# Shaping a minibinder against SsrA-binding protein

Our target is the bacterial SsrA-binding protein, which partners with tmRNA to rescue stalled ribosomes. The site is a patch of strands and loops bordered by helices, with hydrophobic side chains lying among charged ones.

Here is the target: MKIINRKFNREYREIETYEVGIVLTGPEVKSIRAGRFKLDDAFVRIMEDGDAYLINAEIPIYEFARNQNYDPKRTRKLLLHKKELIRLRTKMTSAGLTLAPKSCYNKGPLIKLEIALVKGRKEIEKRKLEKARDIKRQEKREAKEYLKV

And here is our starting binder, 93 residues long: MSEEERRAARIQELIEAIAQIIWDAADIPDDDEEELEEAVDEVIELLREAAELEGGGGTVRAVFEYHFGDDGILYLFENPVFLRLLARRVRAA

Predicted starting complex, target first:
């Protein structure tokens, strides 16, 4: 099983990725293993408690349980080591980066989430357009030089 | 706000603490039985507190199975010595 954030490449440019854990319930584990996990509108934040959380991700569950107050979009704690959390917070602050979920997958019996440090696409799109303009200007100059005798 | 909401929030805190211990147990060597037993003991104590908050009839086994599923902690991390020790203690409780 591998579940992909289908909006990831459209919204973000990837800088760096991390493999992390997610705190789930038994019903949620069953749903995720069956491929029922929506990441497309989800994001990751480091809260004031210093921990990382997956927000707005949807895990529908099969409603056999007596737990009638289930919120499929509840906030879920991510599992990282403290050194990783400190490093991520520093990079996000110093470089203006955000965190986004990229994919969720089985690793043997384990469930892992791949999260990424990312830049927003509007910034990258601007630089890409400016770079393409510069390349076209250079190509025009070089073509002019070849046509001179 | 309500007492039921406060109880549910505390149970969630305990479950998250348990999950963090399980995640960090990946770093405990298989032959460090003392550190493994200490981690298992802490998980069991947190499960007992959660079971008491569930009210009458709550057991360590029931709380563990509901929150971590039939596979126990397999979705979080695979440390076979830790898993065996924890499973024995959950069954005995």
């Amino acid at each position: 099983m591998k579940i992909i954030n289908r909006k990831f490449n459209r919204e973000y440019r990837e800088i760096e990725t991390y493999e992390v854990g997610i705190v789930l319930t038994g019903p949620e584990v069953k749903s995720i293993r069956a491929g029922r996990f929506k990441l497309d509108d989800a994001f990751v934040r480091i809260m004031e408690d210093g921990d990382a959380y997956l927000i707005n991700a949807e895990i529908p569950i099969y409603e056999f349980a007596r737990n009638q107050n289930y919120d499929p979009k509840r906030t879920r704690k991510l599992l990282l080591h403290k050194k990783e959390l400190i490093r991520l917070r520093t990079k996000m602050t110093s470089a203006g980066l955000t965190l986004a979920p990229k994919s969720c997958y089985n690793k043997g019996p384990l469930i892992k989430l791949e999260i990424a440090l990312v830049k927003g696409r509007k910034e990258i799109e601007k630089r890409k357009l400016e770079k393409a303009r510069d390349i076209k200007r250079q190509e025009k100059r070089e073509a002019k030089e070849y046509l001179k005798v | 706000m309500s007492e039921e909401e406060r109880r549910a929030a505390r149970i969630q805190e305990l479950i998250e603490a348990i999950a963090q211990i399980i995640w960090d147990a990946a770093d405990i060597p298989d032959d460090d039985e003392e550190e493994l037993e200490e981690a298992v003991d802490e998980v069991i104590e947190l499960l007992r507190e959660a079971a008491e908050l569930e009210g009458g009839g709550g057991t360590v086994r029931a709380v563990f199975e509901y929150h971590f599923g039939d596979d126990g902690i397999l979705y979080l991390f695979e440390n076979p010595v830790f898993l065996r020790l924890l499973a024995r203690r959950v069954r005995a409780a």

The binder meets the site with its first helix and with a loop following its third. We compare each design with the best so far, which we call the template, and every swap is in the binder. All structures and effects come from computer prediction, and none is measured.

## Arginine in place of Gln20, glutamate in place of Phe77

With Arg20 and Glu77, predicted affinity is essentially unchanged. Arg20 keeps glutamine's packing against target Leu79, adding a salt bridge to target Asp51 and a hydrogen bond to the target's Leu80 backbone. Glu77 pairs with target Lys112. However, binder Ala19, Trp23 and Asp24 lose contacts, perhaps cancelling those gains. We keep the starting template.

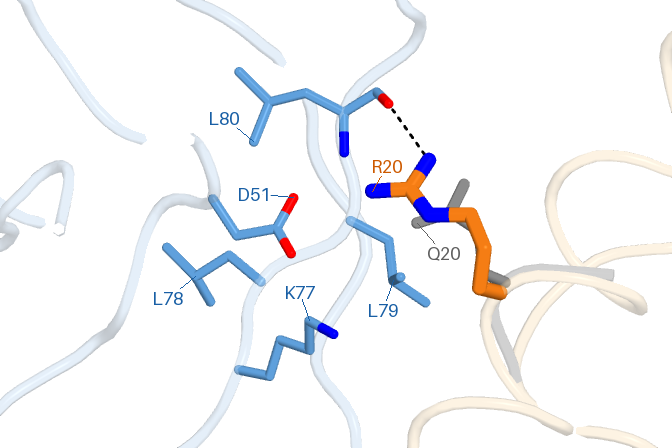
Arginine in place of Gln20 near target Asp51, Leu79 and Leu80, with the old side chain gray, the new one orange and the target's residues blue. In every panel, a dashed line is a polar contact in that particular model; only those that persist from model to model count as bonds in the text.

## Glycine in place of Phe77

Gly77 alone ranks better. Like the phenylalanine, it only grazes target Leu110, but its binder neighbor Glu78 now rests against that leucine and forms a salt bridge with target Lys112. Glycine's backbone freedom may let the loop settle more favorably. This becomes our template.

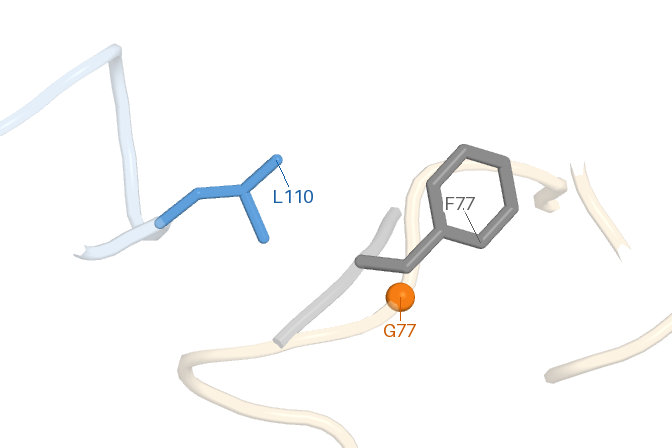
Glycine in place of Phe77, beside target Leu110.

## Phenylalanine in place of Glu78

The predicted effect of Phe78 is strongly negative. The salt bridge to target Lys112 disappears, and the ring hardly reaches target Pro109 and Leu110. Although glutamate sits near the like charge of target Glu19, its pairing and packing seem to outweigh that cost.

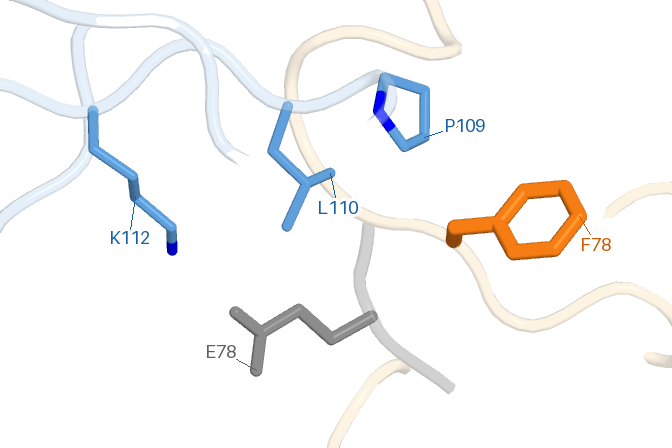
Phenylalanine in place of Glu78, with target Pro109, Leu110 and Lys112.

## Glycine in place of Ala19, threonine in place of Leu76

Together, Gly19 and Thr76 rank far worse. Alanine's methyl group fits against target Val23 and Leu79, whereas glycine just brushes Leu79. Thr76 still meets that leucine, but binder Tyr75 and Glu78 lose some packing. Both swaps remove hydrophobic surface, and we cannot separate their costs.

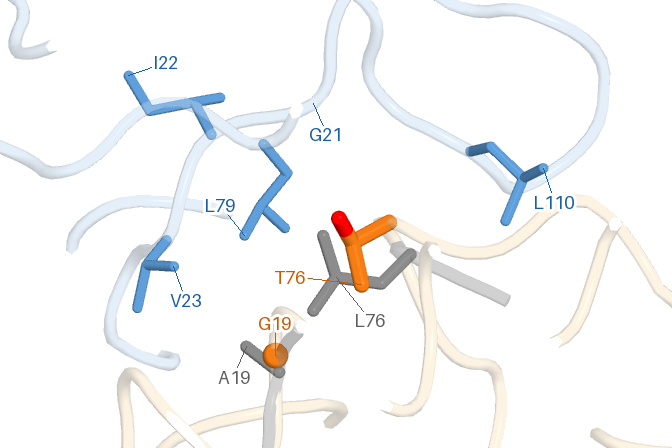
Glycine in place of Ala19 and threonine in place of Leu76, near target Val23 and Leu79.

## Tyrosine in place of Gln20

Predicted affinity decreases with Tyr20. The ring lies against target Lys77 and Leu79, but the hydrogen bond glutamine makes in this template, to the target's Leu80 backbone, is gone. Binder Trp23 also leaves target Val20 and Gly21 for His81, suggesting that the ring unsettles its neighbors.

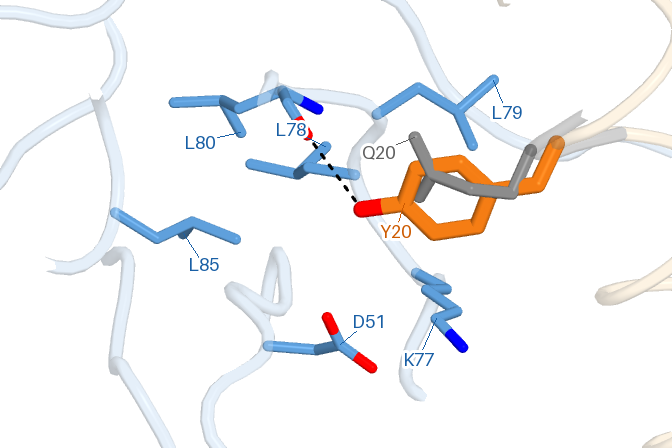
Tyrosine in place of Gln20, with target Lys77, Leu79 and Leu80.

## Aspartate in place of Tyr66

Asp66 ranks about level with the template, which we keep. Tyrosine, on the third helix, leans on target Arg66, while aspartate merely skims target Gly26. That packing appears dispensable here.

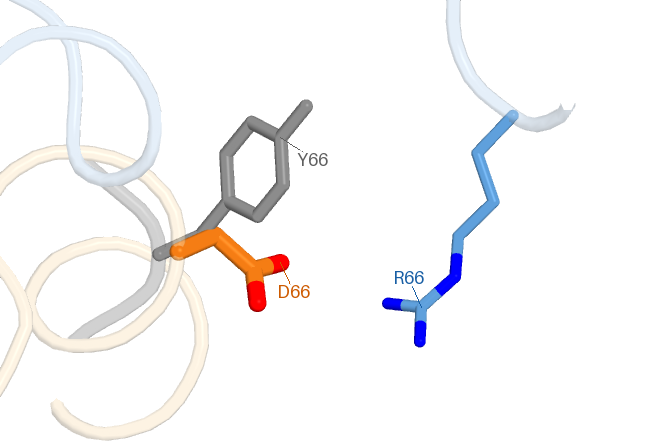
Aspartate in place of Tyr66, near target Arg66.

## Isoleucine in place of Glu16

Ile16 has a negative predicted effect. Both side chains lie against target Lys77, so the contacts offer no explanation. Possibly glutamate's negative charge suits the lysine, even without a salt bridge.

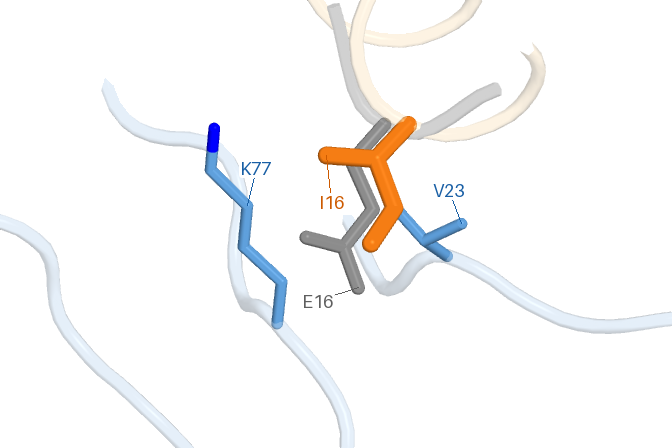
Isoleucine in place of Glu16, with target Val23 and Lys77.

## Arginine in place of Tyr66, asparagine in place of Tyr75

The design carrying Arg66 and Asn75 ranks worse. The arginine finds no stable partner. Tyr75 normally nestles against target Leu24, Val29 and Ile111, hydrogen bonds to the Leu24 backbone, and pairs its own backbone with that of Ile111. Asparagine keeps only glancing contacts, which makes it the likelier cause, though the swaps come together.

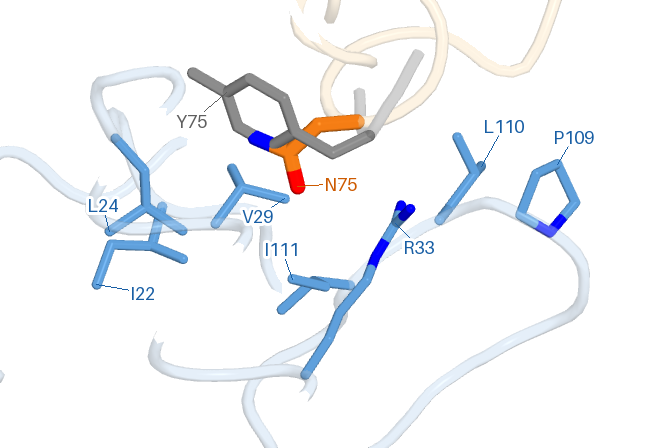
Asparagine in place of Tyr75, among target Leu24, Val29 and Ile111.

## Valine in place of Leu76, phenylalanine in place of Gly77

With Val76 and Phe77, predicted affinity decreases sharply. Valine still meets target Leu79, and position 77 remains at the fringe of target Leu110, so contacts explain little. We have undone the helpful glycine swap, and the shorter, branched valine may add to the cost.

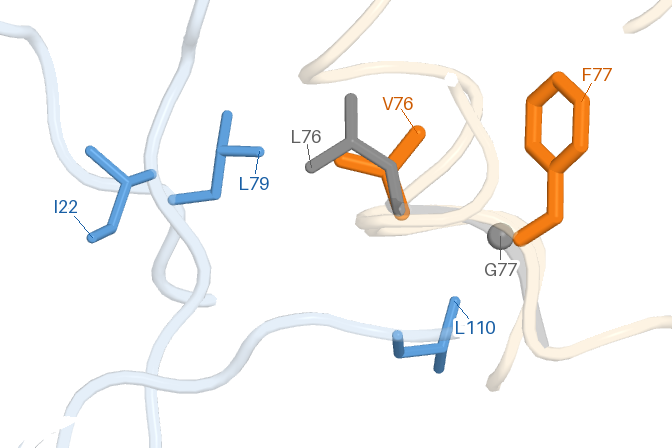
Valine in place of Leu76 and phenylalanine in place of Gly77, near target Leu79 and Leu110.

## Alanine in place of Gln12, asparagine in place of Tyr75

Combining Ala12 with Asn75 ranks far worse. Position 12 gives up only a faint touch on target Arg74. Asn75 again loses tyrosine's packing and hydrogen bonds, and binder Leu76 slips off target Leu79. The shared swap points toward Tyr75, without isolating it.

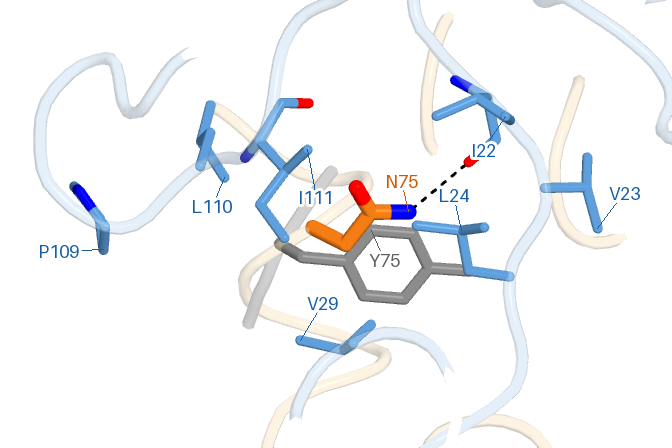
Asparagine in place of Tyr75, with target Leu24, Val29, Pro109 and Ile111.

## Methionine in place of Leu74, serine in place of Gly77

For Met74 with Ser77, the predicted effect is negative. Methionine sits more firmly on target Pro109 than leucine does, and binder Asp27 and Asp71 gain polar contacts with target His81 and Arg33, respectively. Those gains don't account for the result; losing glycine's flexibility might.

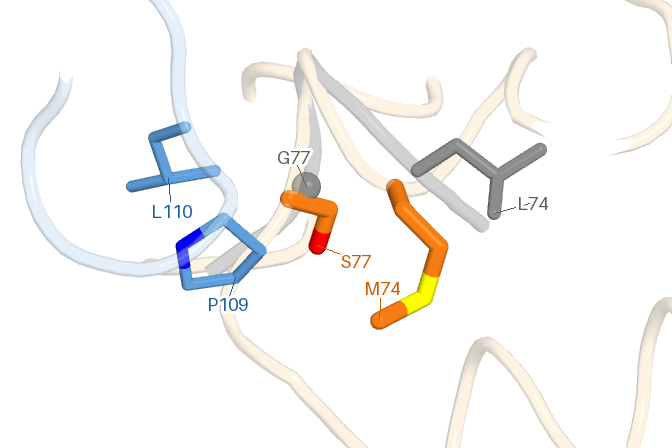
Methionine in place of Leu74 and serine in place of Gly77, beside target Pro109 and Leu110.

## Alanine in place of Glu16

Ala16 ranks worse. It is too short to keep glutamate's packing against target Lys77. Since isoleucine keeps that packing and also falls behind, charge may be what both replacements lack.

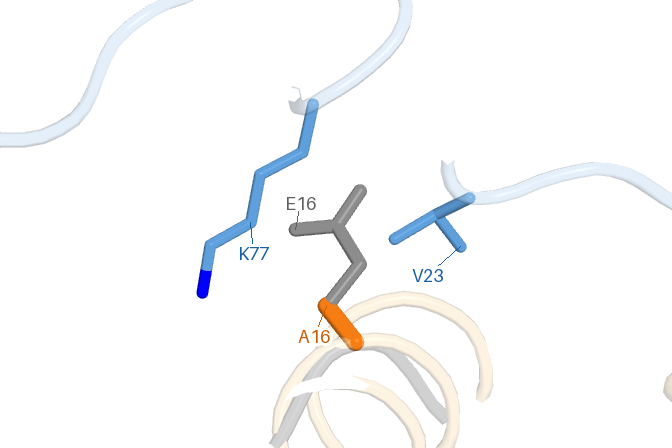
Alanine in place of Glu16, near target Val23 and Lys77.

## Valine in place of Trp23

Val23 brings a large decrease in predicted affinity. Tryptophan's broad ring spans target Val20, Gly21, Leu79 and Lys112, a surface valine is presumably too small to cover. The binder can no longer be placed reliably, so we cannot assign new contacts.

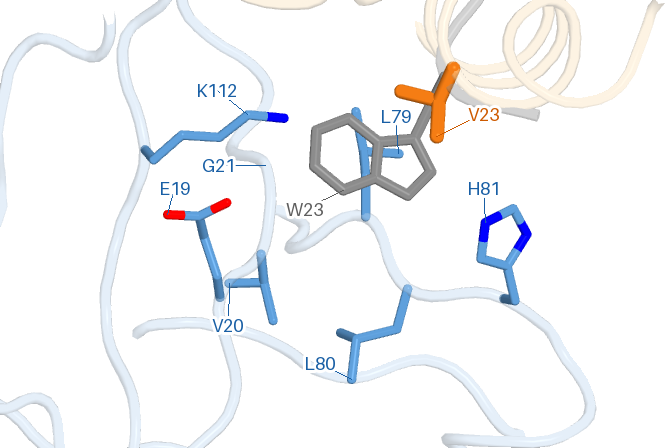
Valine in place of Trp23, with target Val20, Gly21, Leu79 and Lys112.

## Glutamate in place of Leu53, phenylalanine in place of Gly77

Glu53 with Phe77 ranks worse. Position 53, on the second helix, makes no lasting target contact either way, and position 77 still only grazes target Leu110. Losing the glycine could be enough, though an effect on the binder's fold is also possible.

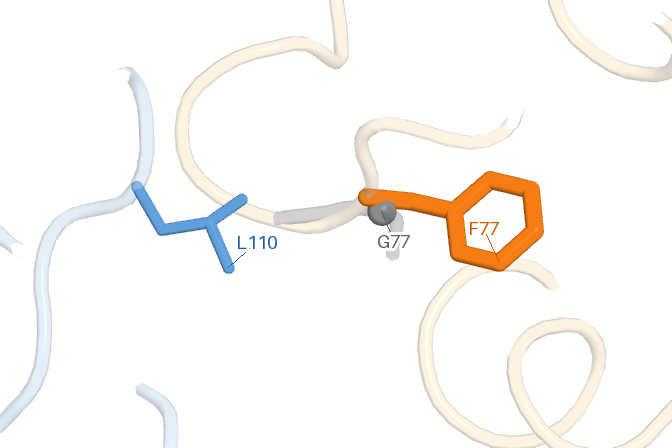
Phenylalanine in place of Gly77, beside target Leu110.

## Glutamate in place of Asp27, glycine in place of Asp71

With Glu27 and Gly71, predicted affinity increases. The longer glutamate rests on target His81, which aspartate scarcely reaches, and binder Trp23 joins it there. Position 71 has no consistent target contact before or after, but glycine could act through loop shape, so credit stays with the pair. Both enter the template.

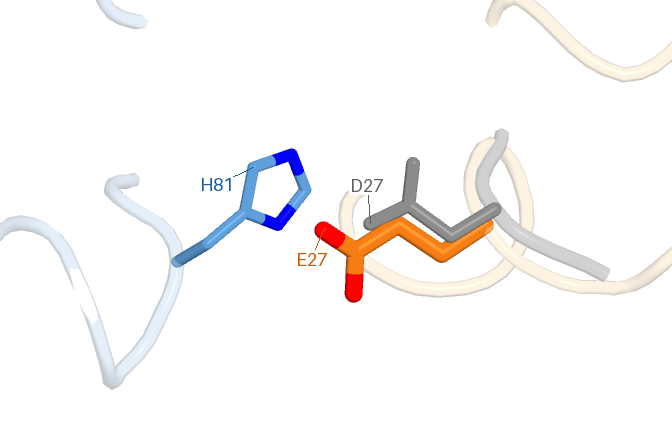
Glutamate in place of Asp27, next to target His81.

## Leucine in place of Trp23, tryptophan in place of Leu74

The predicted effect of Leu23 with Trp74 is strongly negative. Leucine replaces a ring stretching from target Val20 to His81, while position 74 starts with only marginal contacts. The resulting placement is too uncertain to interpret. Given the valine result, losing Trp23 is a plausible cause, although Trp74 may contribute.

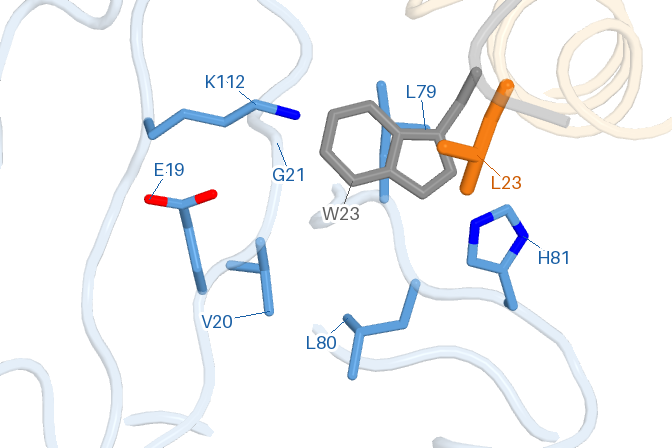
Leucine in place of Trp23, with target Val20, Gly21, Leu79 and His81.

## What this target wants

Our best design carries glutamate in place of Asp27, glycine in place of Asp71 and glycine in place of Phe77. It ranks far better than the start, with a confidently predicted interface.

Its sequence is: MSEEERRAARIQELIEAIAQIIWDAAEIPDDDEEELEEAVDEVIELLREAAELEGGGGTVRAVFEYHFGDGGILYLGENPVFLRLLARRVRAA

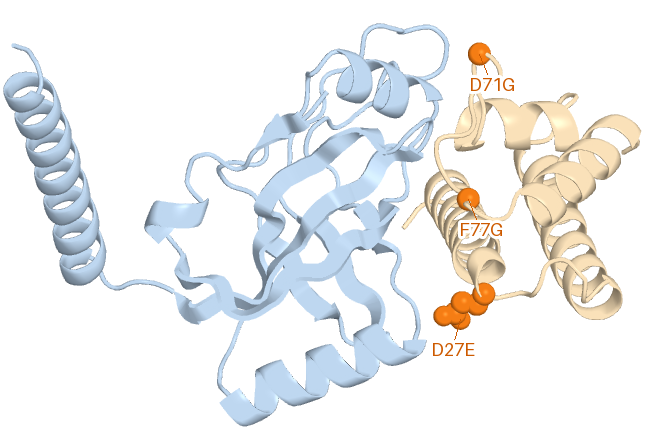
The final complex, with the target pale blue, the binder pale orange and the side chains that differ from the start as orange spheres.

The predictions favor two aromatic anchors on the binder: Trp23 across the target surface around Val20, Gly21 and Leu79, and, judging from paired swaps, Tyr75 against target Leu24, Val29 and Ile111. Binder Ala19 and Leu76 supply hydrophobic packing on target Leu79, with Gln20 bonding to the backbone nearby.

Around that core, they favor binder glutamates at 16, 78 and probably 27, facing target Lys77, Lys112 and His81, respectively. In the loop they favor glycine at 77, with glycine at 71 supported only alongside Glu27.

They disfavor shrinking either anchor, removing the charge at 16 or 78, and putting aromatic rings at 20 or 77. Extra contacts alone do not guarantee a better predicted binder.